# Mutating a minibinder against an HK97 gp10 family phage protein

The target was an HK97 gp10 family phage protein from Paenibacillus sp. 1011MAR3C5, possibly just one domain of it. The site comprised β-strands, neighboring helices and a few loop residues.

Target sequence: MTQSFQITYDDSAVENFLNSMLGSTLTAAESEIGRSMEKLHKQAKQLAPVNGDQPLLESWIDIKSEGSNIVGEVYFAAIRSEDAQDEKSAIYLHEVGGDPNTTQHLKFLERPFQENYQDFVNNLAKEIGKEWR

Starting minibinder, 72 residues: EEEKKKKAYIVVSFTVDPFREEDEDGEVLKIWIRARRSLKMYTDDDEEEEEEVEEEDEVEIVIFRAPREAEQ

Predicted starting complex, target first:
């Protein structure tokens, strides 16, 4: 007499397969997230406010992974800490702007993120899908 | 009266989070893809961090479906 509800999928062969495919999936995801964040970072830097040729903000990318969780981030912050709370802060420059005669720098990180968002998701899904076929 | 200065970051994050669940057709391996835009700030001296999440979108992808085993 056998019960169908017992999980034979805890067999080591099935678990080994799933773990291997998950590892490949996470490696592909981390790589694609990195590429997407590089693109976002580049586009946001092109929009970020400058003084002549000198950037007003520093910026960087951070990719974190913990177990099965992968996070890509792009940061912008004032280069000098004494500028972080003034009209030179990243938040002020992003949300309000530093030049009343133009809006070209407003939302300099948000706009390229929104414009690329669907492509980033689609590309990530596509690269993950390659690992599964 | 002196106001403390804050460091401020604008952060966009993109998260992949795989998980398993069971539905009517058997065990399913899924992946959440989450995109988030947030403003992050804290003061230099207070170690306090504030995050205002302005937008979060999620996409769920089924990547593997193990069939429900029959007693065969």
């Amino acid at each position: 007499m056998t019960q169908s509800f017992q999980i034979t999928y805890d067999d080591s062969a099935v678990e080994n397969f799933l773990n291997s495919m998950l590892g490949s999936t996470l490696t592909a995801a981390e790589s694609e997230i990195g590429r997407s964040m590089e693109k976002l970072h580049k586009q946001a830097k092109q929009l970020a406010p400058v003084n002549g040729d000198q950037p007003l903000l520093e910026s960087w990318i951070d990719i974190k992974s913990e177990g099965s969780n992968i996070v890509g981030e792009v940061y912008f912050a004032a280069i000098r800490s004494e500028d972080a709370q003034d009209e030179k802060s990243a938040i002020y420059l992003h949300e309000v702007g530093g030049d009343p005669n133009t809006t070209q720098h407003l939302k300099f990180l948000e706009r390229p993120f929104q414009e690329n968002y669907q492509d980033f998701v689609n590309n990530l899904a596509k690269e993950i899908g390659k690992e599964w076929r | 009266e002196e106001e403390k200065k804050k460091k401020a970051y604008i952060v966009v994050s993109f998260t992949v989070d795989p998980f398993r669940e069971e539905d009517e057709d058997g065990e399913v391996l899924k992946i959440w893809i989450r995109a988030r835009r947030s403003l992050k700030m804290y003061t230099d001296d207070d170690e306090e961090e504030e995050e205002e999440v302005e937008e979060e979108d999620e996409v769920e992808i089924v990547i593997f479906r193990a069939p429900r085993e029959a007693e065969q």

Every structure and binding outcome here was computed, with no experimental measurement behind it. The starting design had no reliably modelled position on the target and served as the first running best. Mutated residues are always the binder's.

## Mutant 1

With leucine in place of Lys6, proline in place of Ile31 and aspartate in place of Glu71, we'd expect weaker binding than the starting design's. Neither docked convincingly, so contacts couldn't explain it. Proline lacks a backbone NH and may have disrupted the second strand, though the two loop mutations could also have contributed.

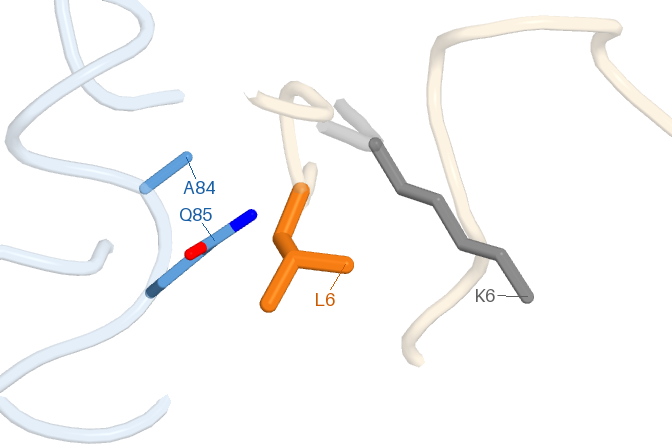
Leucine in place of Lys6 near target Ala84 and Gln85, with the old binder overlaid on the new pose (old side chain gray, new orange, target residues blue). Here and below, any dashes link polar atoms that lie close in one sampled model; the description keeps to bonds found in a majority of the models.

## Mutant 2

Arginine in place of Lys6 and valine in place of Lys7 were predicted to preserve affinity. Arginine kept the loop's positive charge and valine generally suits strands, but the binder's placement stayed uncertain.

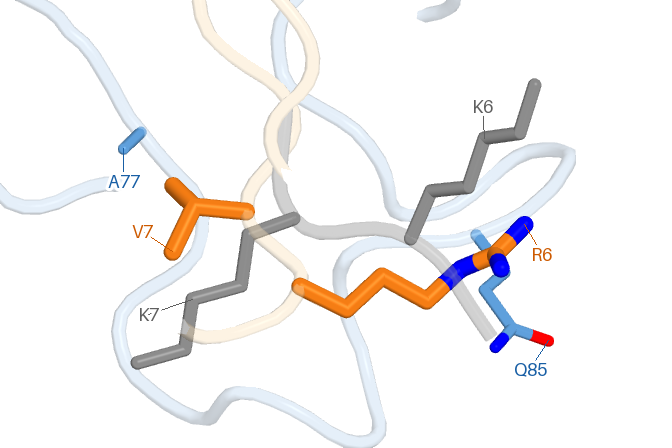
Arginine and valine in place of Lys6 and Lys7 near target Ala77 and Gln85, with the old binder overlaid on the new pose.

## Mutant 3

Valine in place of Ile33, lysine in place of Glu69 and histidine in place of Glu71 left predicted binding essentially unchanged. Trimming a second-strand side chain and making the tail less acidic produced no trustworthy interface.

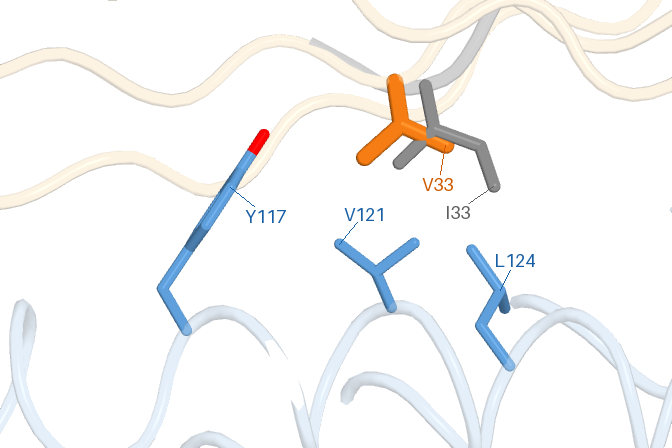
Valine in place of Ile33, with target Tyr117, Val121 and Leu124.

## Mutant 4

For threonine in place of Tyr9 and isoleucine in place of Met41, we'd expect weaker binding than the running best's. Both newcomers favor strands, but threonine offers far less surface than an aromatic ring. With docking unresolved, that was only a possible cause.

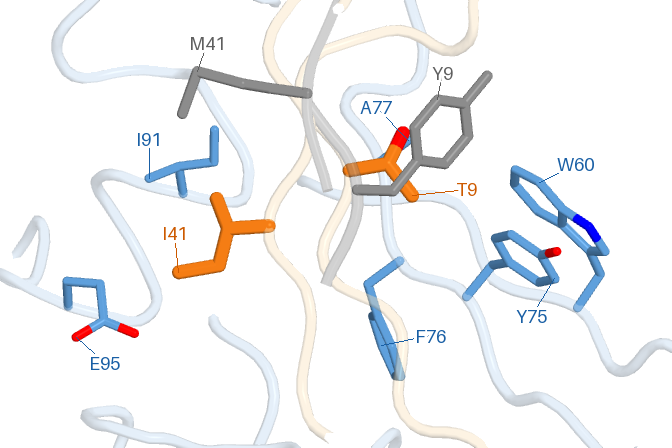
Threonine in place of Tyr9 and isoleucine in place of Met41, with target Trp60, Tyr75, Ile91 and Glu95.

## Mutant 5

Valine in place of Ile10, glutamate in place of Asp57 and tyrosine in place of Phe64 were predicted to maintain affinity. These conservative strand mutations left the binding mode undefined.

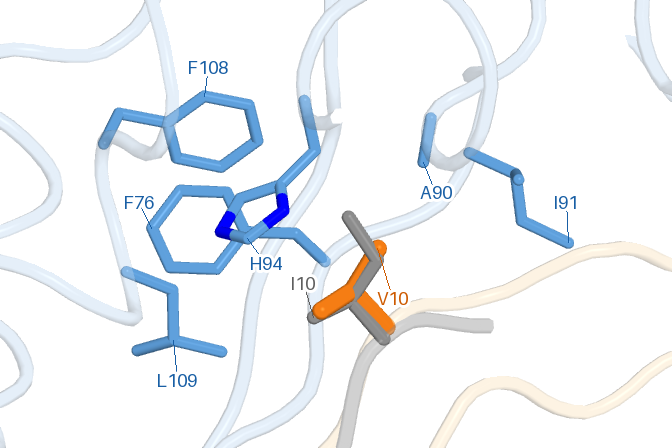
Valine in place of Ile10, with target Phe76, Ala90, Ile91 and Leu109.

## Mutant 6

Tyrosine in place of Leu29, lysine in place of Asp57 and alanine in place of Glu58 left modelled binding about the same. The third strand became less acidic, without any dependable contacts emerging.

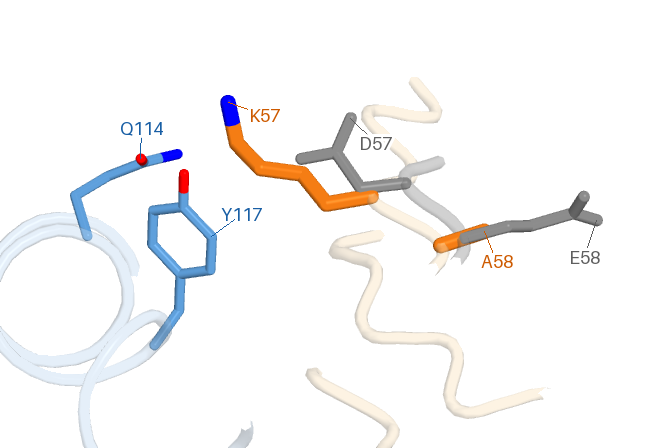
Lysine in place of Asp57 and alanine in place of Glu58, with target Gln114 and Tyr117.

## Mutant 7

With isoleucine in place of both Val12 and Val16, we'd expect binding on par with the running best's. Slightly more hydrophobic bulk on the first strand didn't settle the binder onto the target.

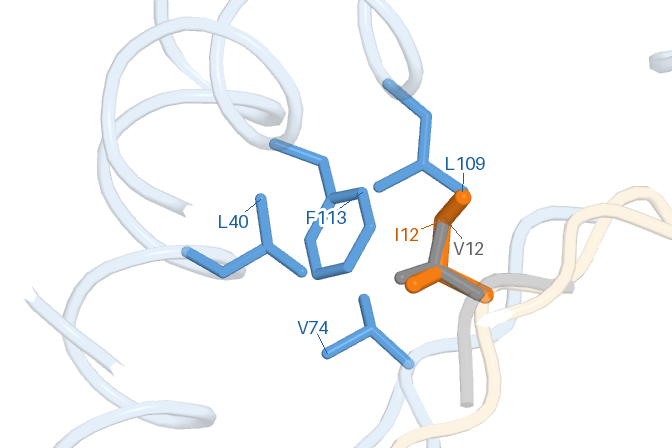
Isoleucine in place of Val12, with target Leu40, Val74, Leu109 and Phe113.

## Mutant 8

Glutamate in place of Arg37, aspartate in place of Glu54 and glutamine in place of Glu71 were predicted to leave affinity where it was. Even with a charge reversed on the second strand, the complex remained uncertain.

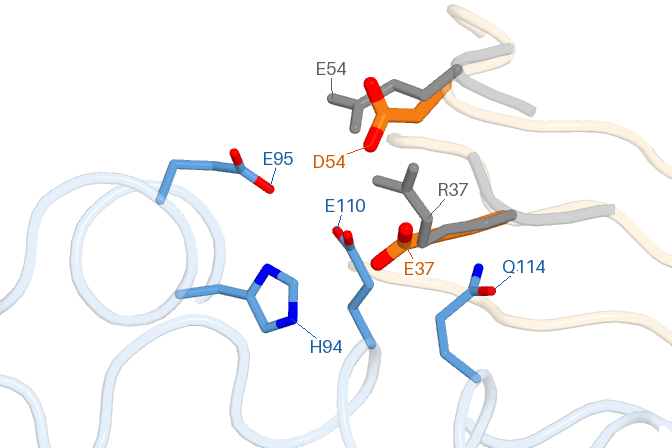
Glutamate in place of Arg37 and aspartate in place of Glu54, with target His94, Glu95, Glu110 and Gln114.

## Mutant 9

Histidine in place of Lys5 and phenylalanine in place of both Leu29 and Met41 made no real difference to computed binding. Aromatic rings can bury plenty of surface, but these brought no credible docking.

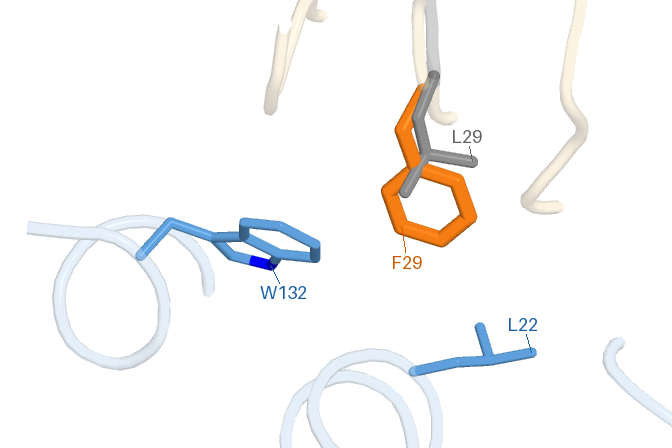
Phenylalanine in place of Leu29, with target Leu22 and Trp132.

## Mutant 10

For methionine in place of Val12, valine in place of Ile63 and tryptophan in place of Glu69, we'd expect binding similar to the running best's. Resizing two hydrophobic strand residues and adding a ring to the tail left the placement unresolved.

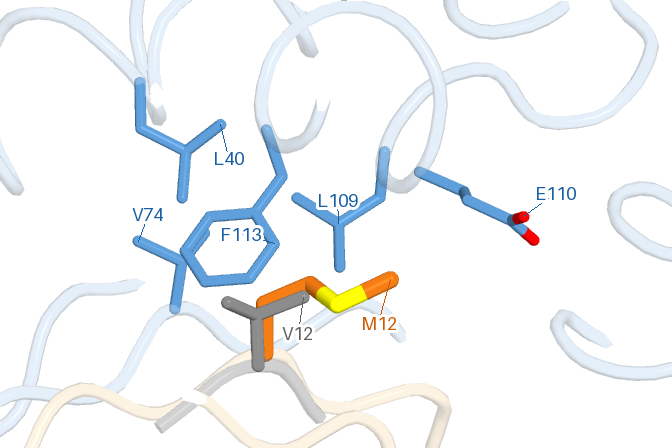
Methionine in place of Val12, with target Leu40, Val74, Leu109 and Phe113.

## Mutant 11

Glutamate in place of Ala8, isoleucine in place of Val28 and glycine in place of Arg37 were predicted to enhance affinity greatly. All three were carried forward as the new running best.

The binder now docked convincingly. On the first strand, Glu8 hydrogen-bonded to target Ser89 and lay against target Ile91. Loop residue Ile28 met target Leu18, and Gly37 on the second strand made a backbone hydrogen bond to target Tyr117.

Glutamate has reach and a hydrogen-bond acceptor that alanine lacks, while glycine may have allowed a closer approach. No mutation was tested alone, so the credit stayed shared.

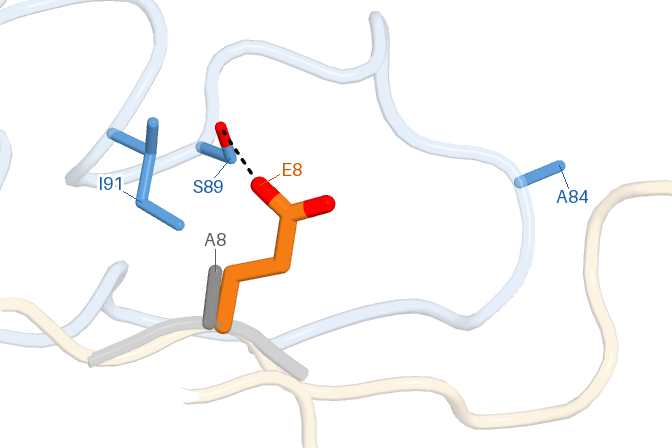
Glutamate in place of Ala8, with target Ala84, Ser89 and Ile91.

## Mutant 12

Glutamate in place of Thr15, phenylalanine in place of Pro18 and glutamate in place of Asp57 left predicted binding about unchanged.

Thr15 had only grazed the target, whereas Glu15 hydrogen-bonded to target Asn69 and rested on Val71. Phe18 kept proline's contacts with target Leu26 and Ser68, added Leu22 and Thr25, and formed backbone hydrogen bonding with Ser68. Glu57 engaged target Tyr117 as aspartate had. The contacts didn't explain why this richer interface brought no gain.

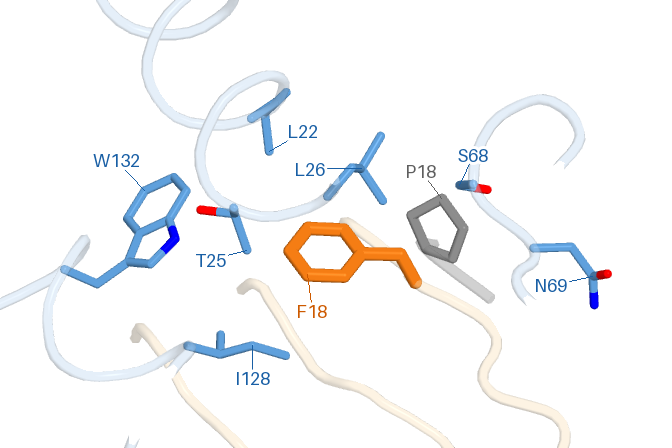
Phenylalanine in place of Pro18, with target Leu22, Thr25, Leu26 and Ser68.

## Mutant 13

With valine in place of Ile10 and lysine in place of Asp57, we'd expect stronger binding than the running best's. This mutant took over.

Val10 retained the backbone pairing with target Phe76 and the contacts with target Ala90, His94 and Leu109, and added Ile91. Lys57 kept the backbone hydrogen bond to target Tyr117. Elsewhere, binder Ser13 reached target Glu73, and binder Glu54 no longer sat close to the like-charged target Glu110.

A subtly better fit or less repulsion may have helped. Both mutations had appeared without benefit in mutants 5 and 6, suggesting that their value depended on the surrounding sequence.

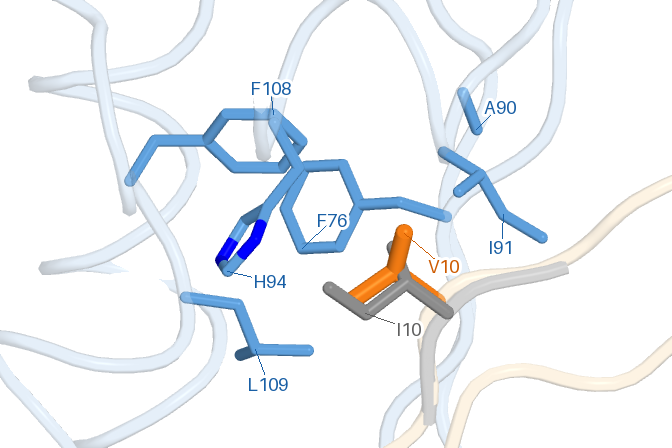
Valine in place of Ile10, with target Phe76, Ala90, Ile91, His94 and Leu109.

## Mutant 14

Leucine in place of Tyr9, tyrosine in place of Ile63 and methionine in place of Glu69 were predicted to reduce affinity sharply.

Leu9 still touched target Tyr75 and Ala77 but lost Trp60. Tyr63 gave up isoleucine's contact with target Trp132 and found no lasting replacement. Met69 picked up target Val14, but binder Val10 and Leu39 both lost target Leu109, and binder Arg20 lost its hydrogen bond to target Asn19.

Together with mutant 4, this suggested that position 9 benefits from a ring, although neither mutant isolated it.

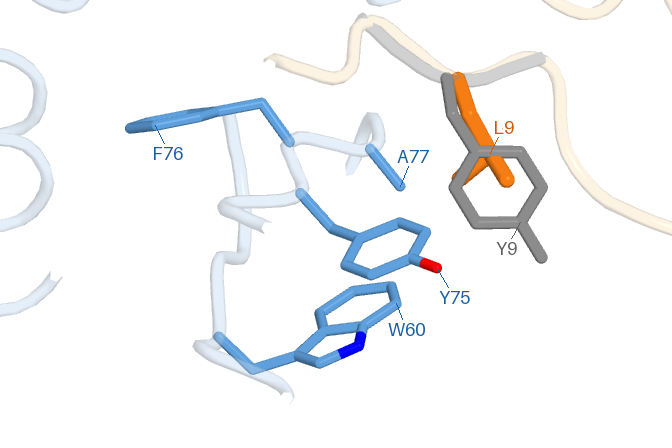
Leucine in place of Tyr9, with target Trp60, Tyr75 and Ala77.

## Mutant 15

Lysine in place of Glu3, tyrosine in place of Met41 and leucine in place of Ile63 improved predicted binding. All three entered the running best.

Tyr41 kept methionine's contacts with target Ile91 and Glu95 and added hydrogen bonds to His94 and Glu95, plausibly because a hydroxyl-tipped ring suits this partly polar patch. Leu63 extended from target Trp132 to Thr25 and Ile128. Position 3 made no persistent contact either way.

Salt bridges also formed from binder Arg20 to target Glu15 and from binder Lys40 to target Glu73, while one from binder Lys7 to target Glu58 disappeared. Positions 41 and 63 looked the likeliest contributors.

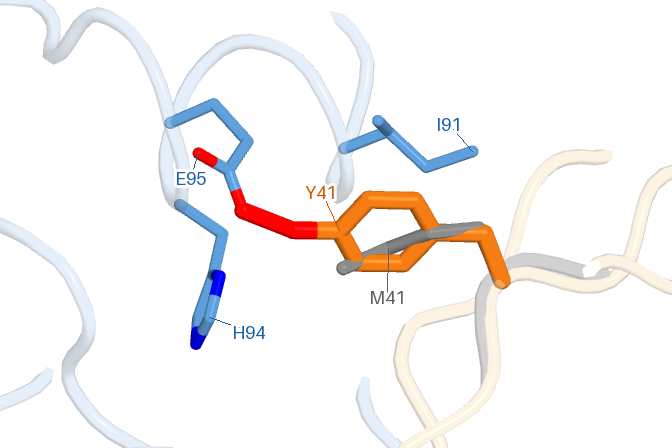
Tyrosine in place of Met41, with target Ile91, His94 and Glu95.

## Mutant 16

For aspartate in place of Val11, histidine in place of Ser13 and arginine in place of Tyr41, we'd expect much weaker binding than the running best's.

Val11 had lain across target Glu73 and Tyr75. Asp11 kept Tyr75 but put a negative charge beside Glu73, and binder Lys40 lost its salt bridge there. His13 preserved serine's hydrogen bond to that glutamate. Arg41 formed salt bridges with target Glu95 and Glu110, but lost the bond to His94 and approached the positive Lys107. Binder Tyr9 also slipped off target Trp60.

Charge repulsion and aspartate's poor fit in strands may have outweighed the new salt bridges.

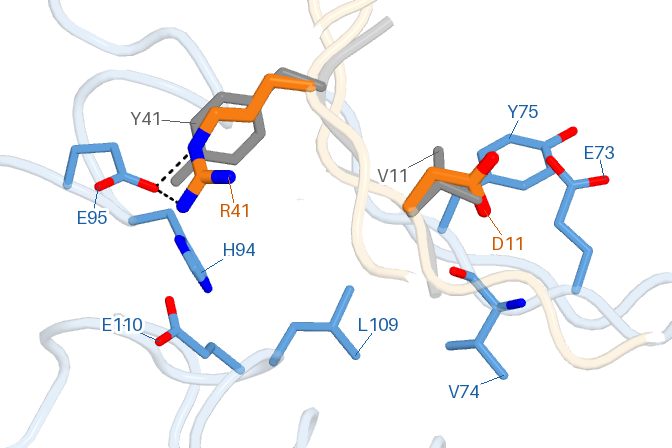
Arginine in place of Tyr41 and aspartate in place of Val11, with target Glu73, Tyr75, His94, Glu95 and Glu110.

## Mutant 17

Leucine in place of Lys5 and arginine in place of Ser38 were predicted to preserve affinity, and the running best stayed. Lys5 had only brushed target Arg80, and leucine found no stable partner. Position 38 skimmed target Phe113 with either side chain. Both positions seemed peripheral, although a few polar contacts shifted elsewhere.

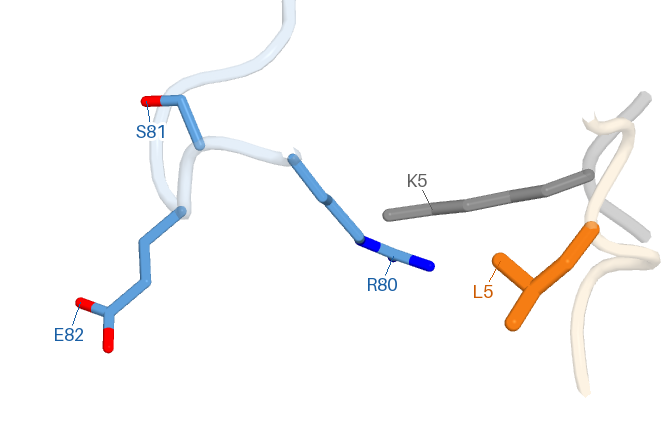
Leucine in place of Lys5, with target Arg80, Ser81 and Glu82.

## Mutant 18

Phenylalanine in place of Leu39 and glutamate in place of Lys57 left modelled binding effectively unchanged.

Phe39 kept leucine's contacts with target Leu109, Glu110 and Phe113 and added His94, while binder Tyr41 lost its hydrogen bond to that histidine. Glu57 lost target Phe113 but held Tyr117. Aspartate, lysine and glutamate at 57 all made that backbone hydrogen bond, suggesting it was indifferent to charge.

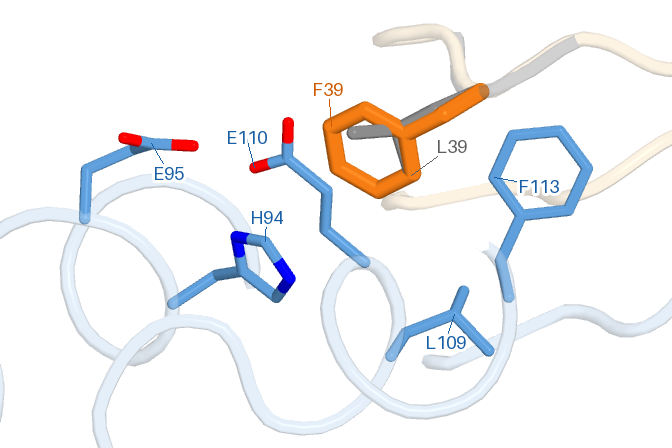
Phenylalanine in place of Leu39, with target His94, Leu109, Glu110 and Phe113.

## Mutant 19

With valine in place of Glu8, glutamine in place of Glu27 and phenylalanine in place of Leu63, we'd expect far weaker binding than the running best's.

Val8 still touched target Ile91, but lost Ser89 and had no side-chain group able to hydrogen-bond. Gln27 gained a hydrogen bond to target Asp11. Phe63 kept target Ile128 and Trp132 but lost Thr25. Binder Pro18 and Ile33 lost hydrophobic contacts, and Tyr41 its bond to target His94.

The missing Ser89 bond and a bulky ring at 63 were both plausible causes.

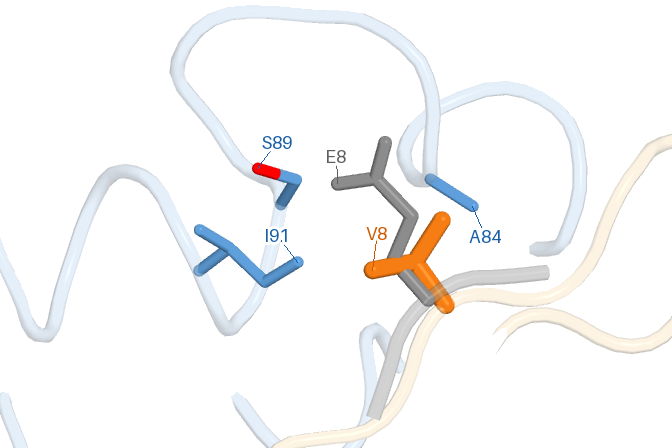
Valine in place of Glu8, with target Ala84, Ser89 and Ile91.

## The best design and what the target wants

Mutant 15 was the best overall, with a confidently modelled interface and far stronger predicted binding than the start. It carried Lys3, Glu8, Val10, Ile28, Gly37, Tyr41, Lys57 and Leu63.

Final sequence: EEKKKKKEYVVVSFTVDPFREEDEDGEILKIWIRARGSLKYYTDDDEEEEEEVEEEKEVEIVLFRAPREAEQ

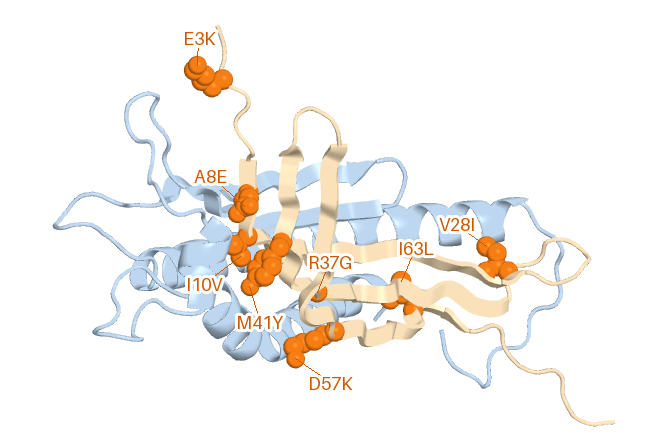
The final complex, with the target pale blue, the binder pale orange and side chains that differ from the start as orange spheres.

The predictions favored a binder that extended the target's sheet. Binder Val10, Val12, Phe14 and Val16 paired their backbones with target Phe76, Val74, Gly72 and Ile70, respectively. Their hydrophobic side chains met the helices, with Phe14 nestled among target Ile33, Met37, Tyr117, Phe120, Val121 and Leu124. On the strand's other face, the favored choices were an aromatic at 9 for target Trp60 and Tyr75, and an uncharged residue at 11.

Around that core, the models favored glutamate at binder position 8 for target Ser89, tyrosine at 41 for target His94 and Glu95, and leucine at 63 for target Thr25, Ile128 and Trp132. Binder Arg20 and Lys40 complemented target Glu15 and Glu73. Ile28 and Gly37 arrived with the largest gain and would be worth retaining.

The predictions argued against an acid beside target Glu73, smaller side chains at binder position 9, valine at 8, aromatics at 63 and proline within the second strand. Each appeared only alongside other mutations, so these cautions remain inferences.